# Mutating a minibinder against an Asp23/Gls24 family protein

The target was an Asp23/Gls24 family envelope stress response protein from an unclassified Veillonella.

Target sequence: MEDNRFFEGLIQFDHSVYEMIATMTALETKGVAGMSTTFGDTVSSLFGRKNAMEGVKVQVLEDGSLQVALHIAVYYGYRVPDIALRLQERVKSALVSMADATVNSVDIYVQDIIFESTIS

Starting binder sequence: RYVIRPRLEFLDPDEPAPALLVSGQPGLLSEAELERIRRIHDRIVARLSEFLGRPIRIVFEVVPEN

Predicted structure:
């Protein structure tokens, strides 16, 4: 039996399934402060924040593999290349293990830096 | 073409955890697809409800895509 992840192209997962997984993984990664809203499909208020999912875009290619773009904000003091590499690894691993996906690419765009709030 | 779309719902704290719900045209799903959706549901619900601090469910809808 050949690969049937997407069952002859008639039935496939909506990209928002994969976006839920990618967002959750990104928010769990050390140094990531949140998703940076710029574009993308909206799964409105999915995480109790209107823009929690807007920084993630997953495109399902014709062969069923995924192109993932993450637009994130990071906390001050973390090294962007290290966060980006860790995110690429973690997001790919999560999509494979949780959704049995094939990942074509994971692109990381750091668009904001967050300084922790000081209340004193 | 048909897609499987998730819809997340918050549950009341006293509400029992529901089984997987599939709506729209679930008869289009094979046994393998349904099992995959069940695994995804269980994994996401566990992780996401812990992350949000609230119980949730996810309804997977089989809908046409224009």
């Amino acid at each position: 039996m050949e690969d049937n992840r997407f069952f002859e192209g008639l039935i496939q997962f909506d990209h928002s399934v994969y976006e839920m997984i990618a967002t959750m993984t990104a928010l769990e990664t050390k140094g990531v402060a949140g998703m940076s809203t710029t574009f993308g499909d909206t799964v409105s208020s999915l995480f109790g924040r209107k823009n929690a999912m807007e920084g993630v875009k997953v495109q399902v290619l014709e062969d069923g593999s995924l192109q993932v773009a993450l637009h994130i904000a990071v906390y001050y003091g973390y090294r962007v290349p290290d966060i980006a590499l860790r995110l690429q690894e973690r997001v790919k691993s999560a999509l494979v293990s949780m959704a049995d996906a094939t990942v074509n690419s994971v692109d990381i765009y750091v668009q904001d830096i967050i300084f922790e709030s000081t209340i004193s | 073409r048909y897609v499987i779309r998730p819809r997340l719902e918050f549950l009341d704290p006293d509400e029992p955890a529901p089984a997987l719900l599939v709506s729209g045209q679930p008869g289009l799903l094979s046994e393998a697809e349904l099992e995959r959706i069940r695994r995804i549901h269980d994994r996401i619900v566990a992780r996401l409800s812990e992350f949000l601090g609230r119980p949730i469910r996810i309804v997977f809808e089989v809908v046409p895509e224009n």

Nothing here was measured: all structures and outcomes are computed predictions.

Trial 1. As a variant of the starting design, our first template, R39L with I40L was a weaker predicted binder. Binder helix residue R39 had formed a salt bridge with target D100, while I40 lay against target F13 and A99. The variant had no reliable pose. Losing the charge pair may have hurt, but neither mutation was tried alone.

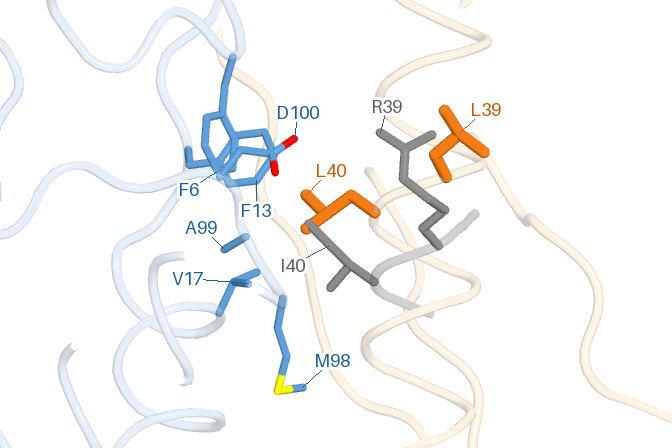
R39L and I40L near target F13, A99 and D100, with old side chains gray, new ones orange and target residues blue. Here and below, any dashes link polar atoms that lie close in one sampled model; only those that persist from model to model count as bonds in the text.

Trial 2. L52F was predicted to leave the binder holding the target less tightly. The helix leucine had rested on target F47, and the variant could not be placed with confidence. Perhaps a rigid ring needed more room than this spot offered.

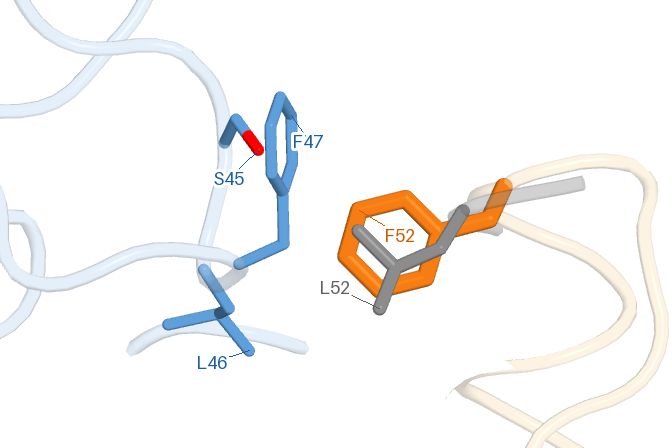
L52F beside target L46 and F47.

Trial 3. Bearing V3K and I4L, the binder was predicted to bind far more strongly, and it became the template. In its first strand, K3 turned a simple contact with target D14 into a salt bridge. L4 kept isoleucine's packing against target I11 and F13 and its backbone hydrogen bonds to Q12 and D14. Binder L29 also reached target I11. Either mutation, or both, could have supplied the gain.

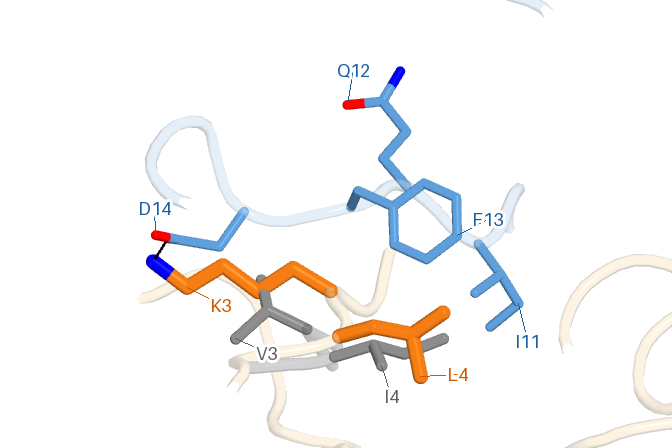
V3K and I4L along target I11, Q12, F13 and D14.

Trial 4. P6Y was highly unfavorable for predicted binding. This strand proline had nestled against S16, V17 and M20 on a target helix. No dependable pose emerged with tyrosine, which was possibly too large for the site.

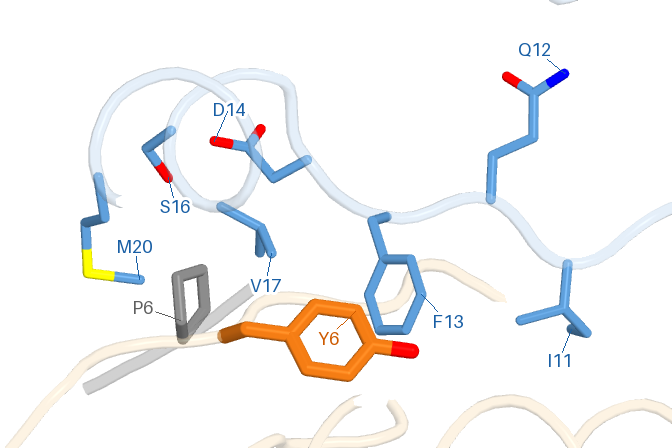
P6Y, laid onto the earlier design's pose, near target S16, V17 and M20.

Trial 5. With L8Y applied, modelled binding was enhanced, and the mutation joined the template. Leucine had only grazed target M20 from the first strand, whereas tyrosine packed against it. Aromatic rings pair well with methionine, which may have outweighed the loss of binder P6's contact with target M20 and binder I44's with target M98.

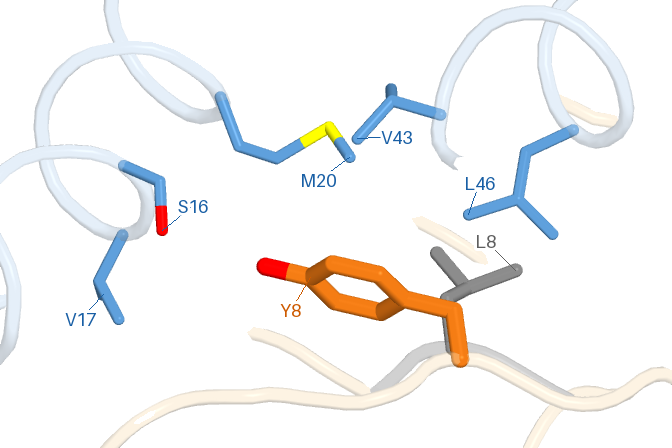
L8Y near target S16, V17 and M20.

Trial 6. When L29Y was introduced, predicted binding weakened. Both side chains reached from a binder loop to target I11. However, binder Y2 lost its own contact with that residue, while binder R5 gained one with target D14. The larger ring may have disturbed the packing shared around target I11.

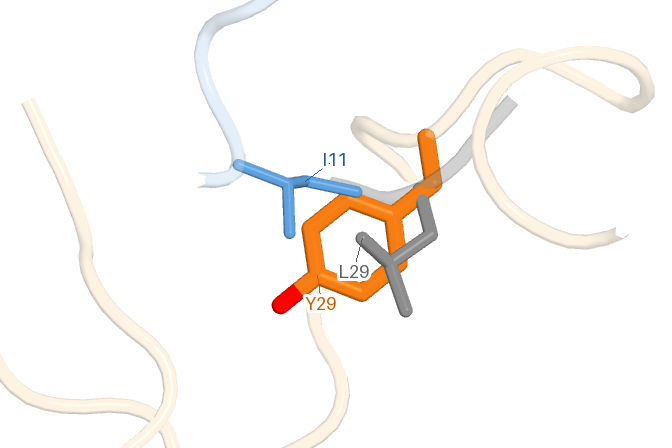
L29Y beside target I11.

Trial 7. As a variant of the template, the reversion L4I was a weaker binder in the prediction. Isoleucine kept the backbone bonds and the packing on target I11 and F13, even adding Q12, but binder Y2 lost target I11. This suggested that leucine had contributed in trial 3, perhaps because it branches farther from the backbone.

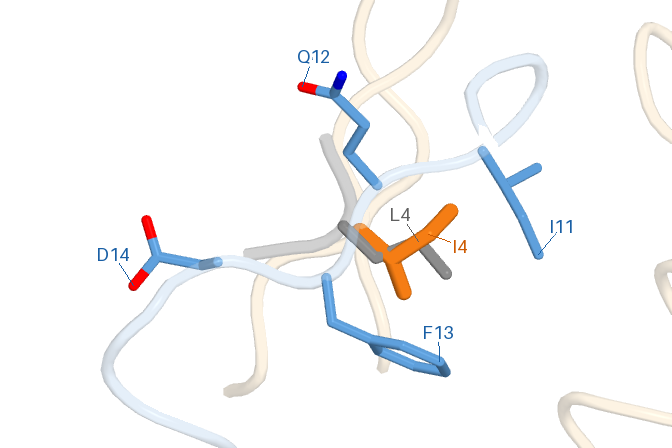
L4I with target I11, Q12 and F13.

Trial 8. P6G left the binder gripping far less tightly in the model. Proline's contact with target V17 vanished and the pose shifted. G6 took over the backbone bonds to target Q12 and D14, binder L4 paired with target L10, and binder K3 came away from target D14. Proline lacks a backbone NH, so it may have prevented this slipped strand pairing.

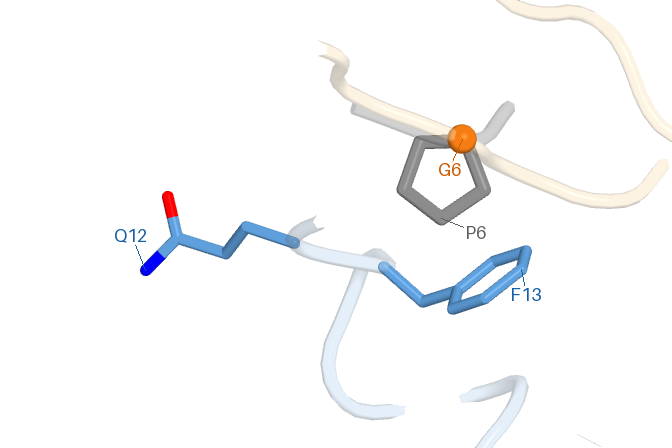
P6G near target Q12 and F13, with the old binder laid onto the new pose.

Trial 9. Bearing R1G, the binder had about the same predicted strength, so the template stayed. Arginine and glycine alike only brushed target L10, suggesting that this terminal side chain contributed little.

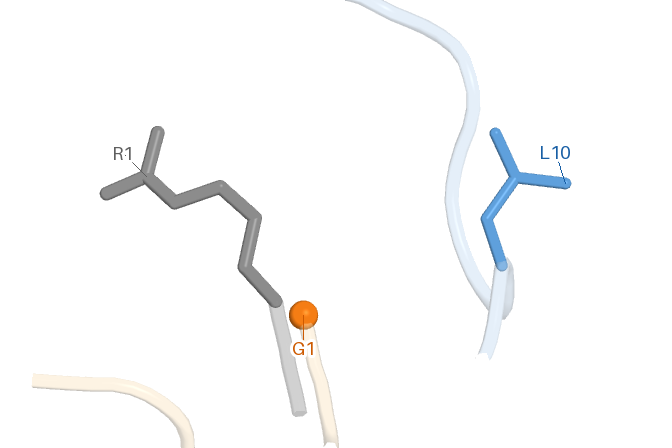
R1G beside target L10.

Trial 10. L48F with F51Y was strongly unfavorable for computed binding. On the binder helix, F48 added target I21 and M98 to leucine's contacts with M20 and M24. Y51 kept target M24 and E28 but traded L27 for L46. These contacts did not explain the large drop, and the two effects could not be separated.

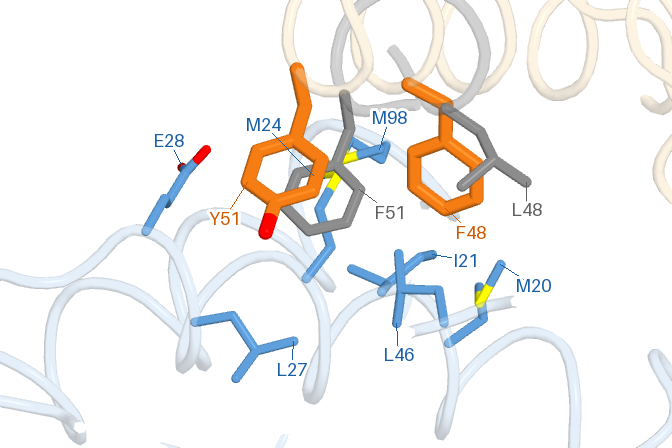
L48F and F51Y among target M20, I21, M24, L27 and E28.

Trial 11. With L4K applied, predicted binding was sharply reduced, and no trustworthy pose remained. Leucine had sat against target I11 and F13 within the paired strands. Burying a charge against those nonpolar side chains was probably costly.

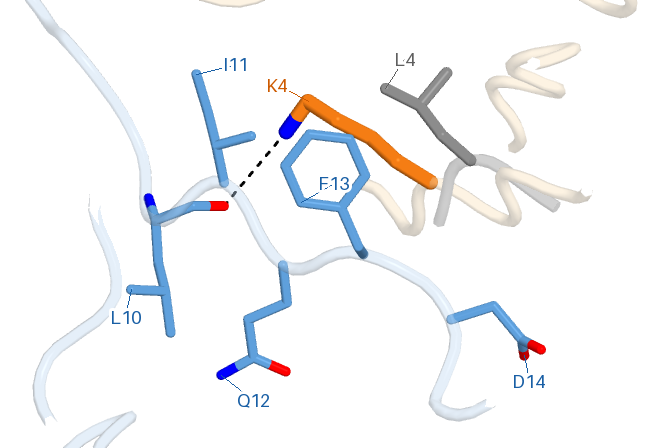
L4K near target I11, F13 and D14.

Trial 12. When F51L was introduced, modelled binding weakened. Phenylalanine had spanned target M24, L27 and E28, but leucine reached only M24, which binder R47 no longer touched. The broad ring apparently covered this stretch of target helix better.

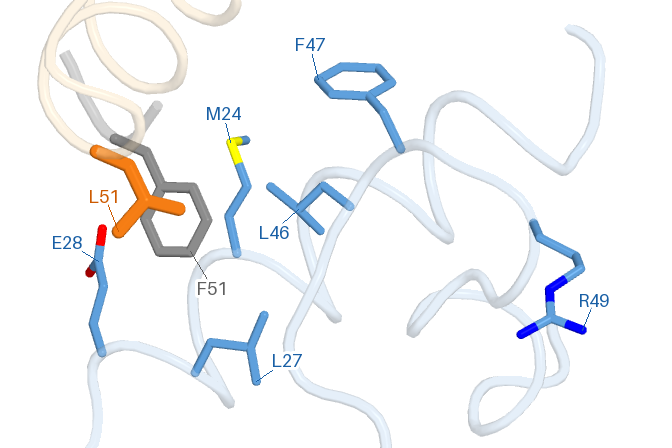
F51L facing target M24, L27 and E28.

Trial 13. As a variant of the template, L48Y was a much weaker predicted binder. Tyrosine retained the packing on target M20 and M24 and added hydrogen bonds to the backbone of M20 and I21, while binder R47 came close to target R90, another positive charge. Repulsion or crowding may have outweighed the new bonds. Crowding would also fit L48F in trial 10.

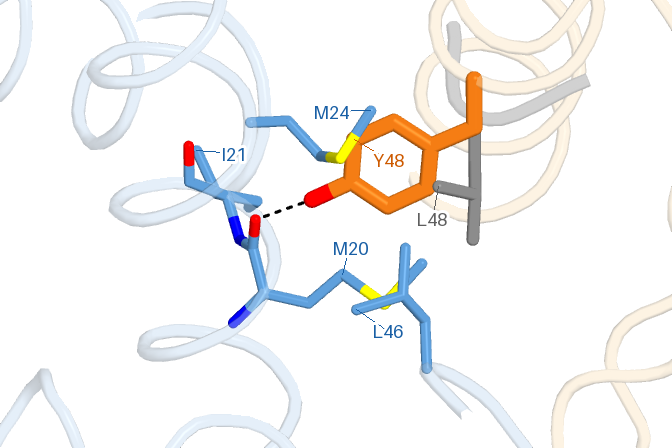
L48Y against target M20, I21 and M24.

Trial 14. L28E was predicted to leave the binder holding about as tightly, and it was not kept. The loop leucine had scarcely met target I11, and glutamate made no lasting contact, although binder V62 now touched that residue. A charge was probably tolerated because it could stay in water.

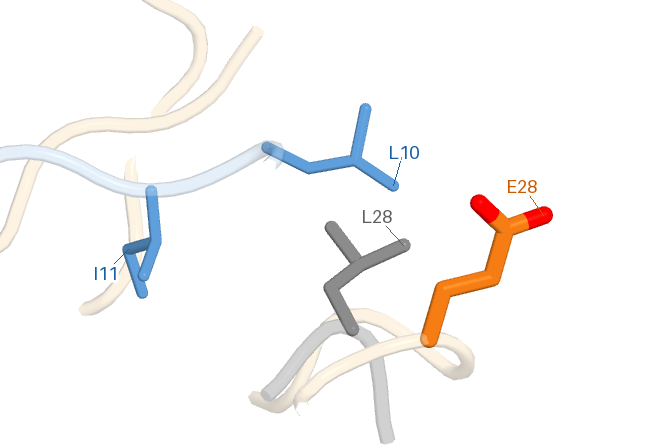
L28E near target L10 and I11.

Trial 15. Bearing R1F, the binder showed essentially unchanged modelled strength, and the template kept its arginine. The ring settled on target G9 and L10, where arginine had only skimmed L10. Extra contact at a likely flexible chain end seemed to count for little.

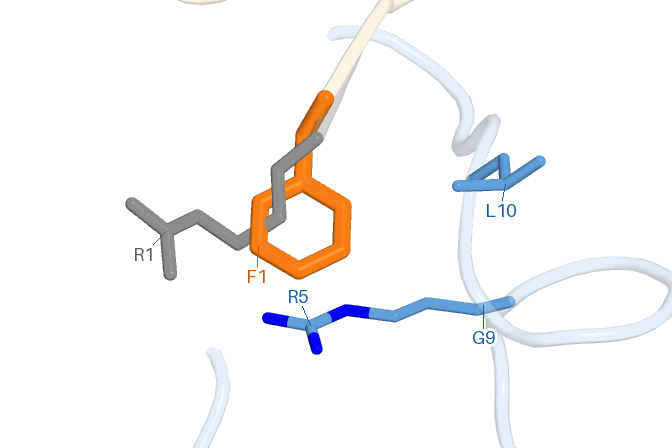
R1F beside target G9 and L10.

Trial 16. R36P was favorable for predicted binding and entered the template. Arginine had made only glancing contact with target F13, A99 and D100, whereas proline packed against target F6 and F7. The backbones of binder L28 and A32 gained hydrogen bonds to target R5 and N4, respectively, and binder L4 gained packing on target Q12, though binder K3 lost its salt bridge. Proline often disrupts helices, but here its compact ring may have suited the target's two phenylalanines.

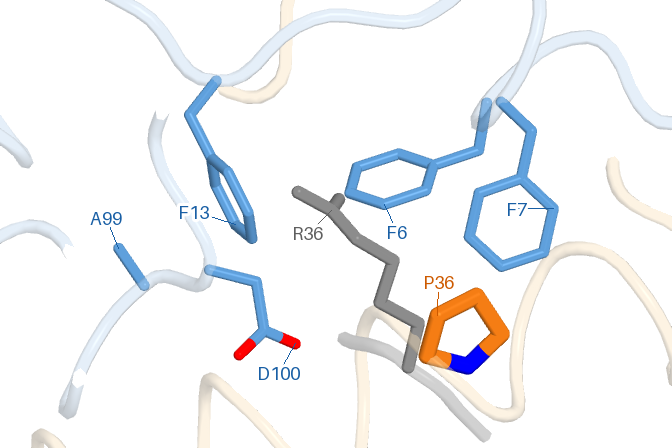
R36P with target F6, F7 and F13.

Trial 17. With L4V applied, computed binding was greatly reduced. Valine preserved the backbone bonds and the contacts with target I11 and F13, but no longer packed on Q12. Binder Y2 lost target I11, and the new hydrogen bonds from binder L28 and A32 disappeared, despite some added packing elsewhere. As with isoleucine, branching next to the backbone may have fitted poorly.

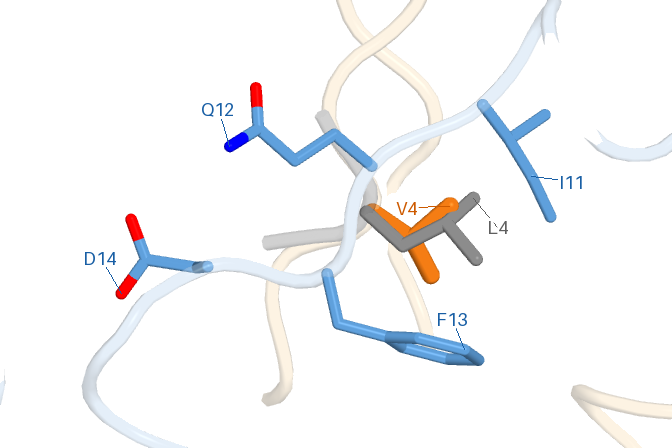
L4V along target I11, Q12 and F13.

Trial 18. When F51W and F60L were introduced together, predicted binding weakened severely. Binder F51 had covered target M24, L27, E28 and L46, while F60, in the second strand, had touched target F13. With the variant's pose uncertain, the cause could have been a ring too large at one site, a ring missing at the other, or both.

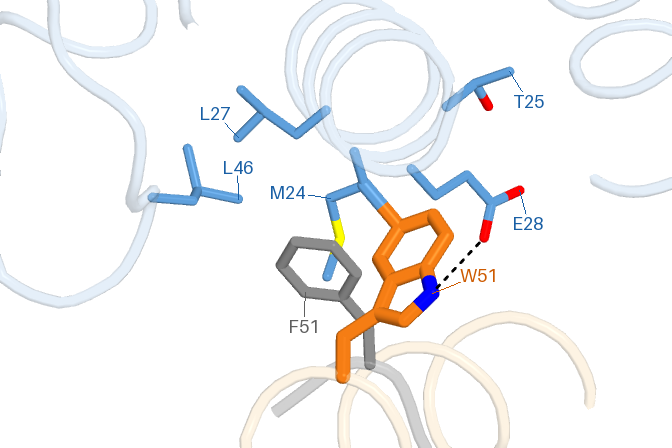
F51W near target M24, L27, E28 and L46.

Trial 19. As a variant of the template, R43W with L52Q was a far weaker modelled binder. Binder R43 had formed a hydrogen bond to the backbone of target S97 and a salt bridge with D100. Tryptophan lost both, keeping target M98 and adding I21 and M24. Q52 still met target F47, but with a polar side chain. Binder K3 regained its salt bridge, while L28 and A32 lost their hydrogen bonds. Either mutation could have caused the decline.

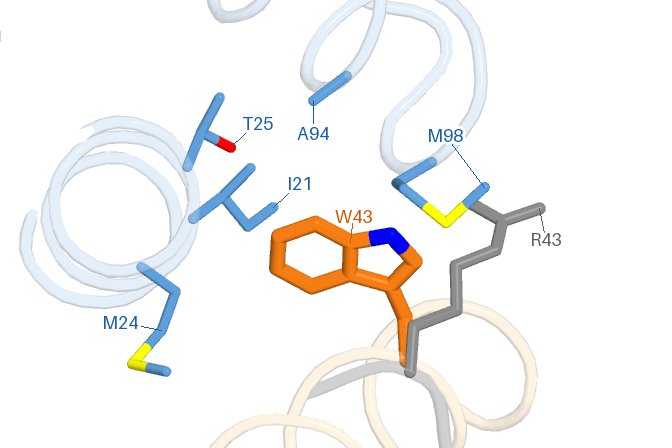
R43W near target I21, M24 and M98, with the old binder laid onto the new pose.

The best design came from trial 16. It carried V3K, I4L, L8Y and R36P, had a confidently modelled interface, and was predicted to bind far better than the start.

Final binder sequence: RYKLRPRYEFLDPDEPAPALLVSGQPGLLSEAELEPIRRIHDRIVARLSEFLGRPIRIVFEVVPEN

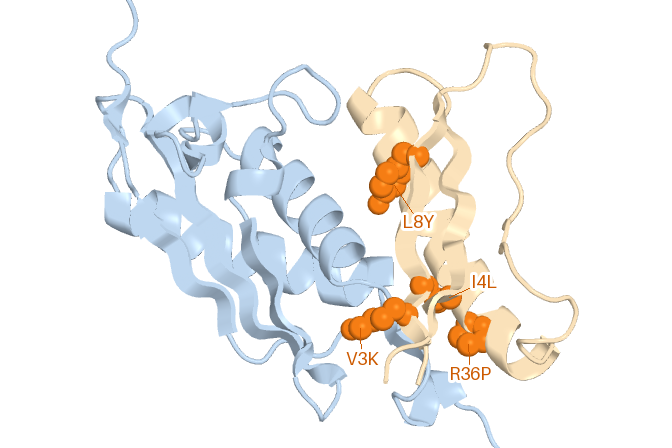
The final complex, with the target pale blue, the binder pale orange and the side chains that differ from the start as orange spheres.

The predictions favored a binder strand whose positions 2 and 4 paired with the backbone of target L10, Q12 and D14. Leucine did best at position 4, against target I11 and F13, supported by proline at 6 beside target V17 and tyrosine at 8 on target M20. Lysine at 3 was never tested alone, and its salt bridge was absent from the final model.

Along the binder helix, the predictions favored proline at 36 for target F6 and F7, leucine at 48 for target M20 and M24, phenylalanine at 51 for target M24 and L27, and leucine at 52 for target F47. Binder R39 and R43 paired with target D100, and binder R47 with target E28, though their individual contributions were not isolated.

The changes to avoid, by these predictions, were a charge or branching next to the backbone at binder position 4, glycine or tyrosine at 6, aromatic replacements for the leucines at 29, 48 and 52, and leucine at 51. The side chains tried at positions 1 and 28 made little difference.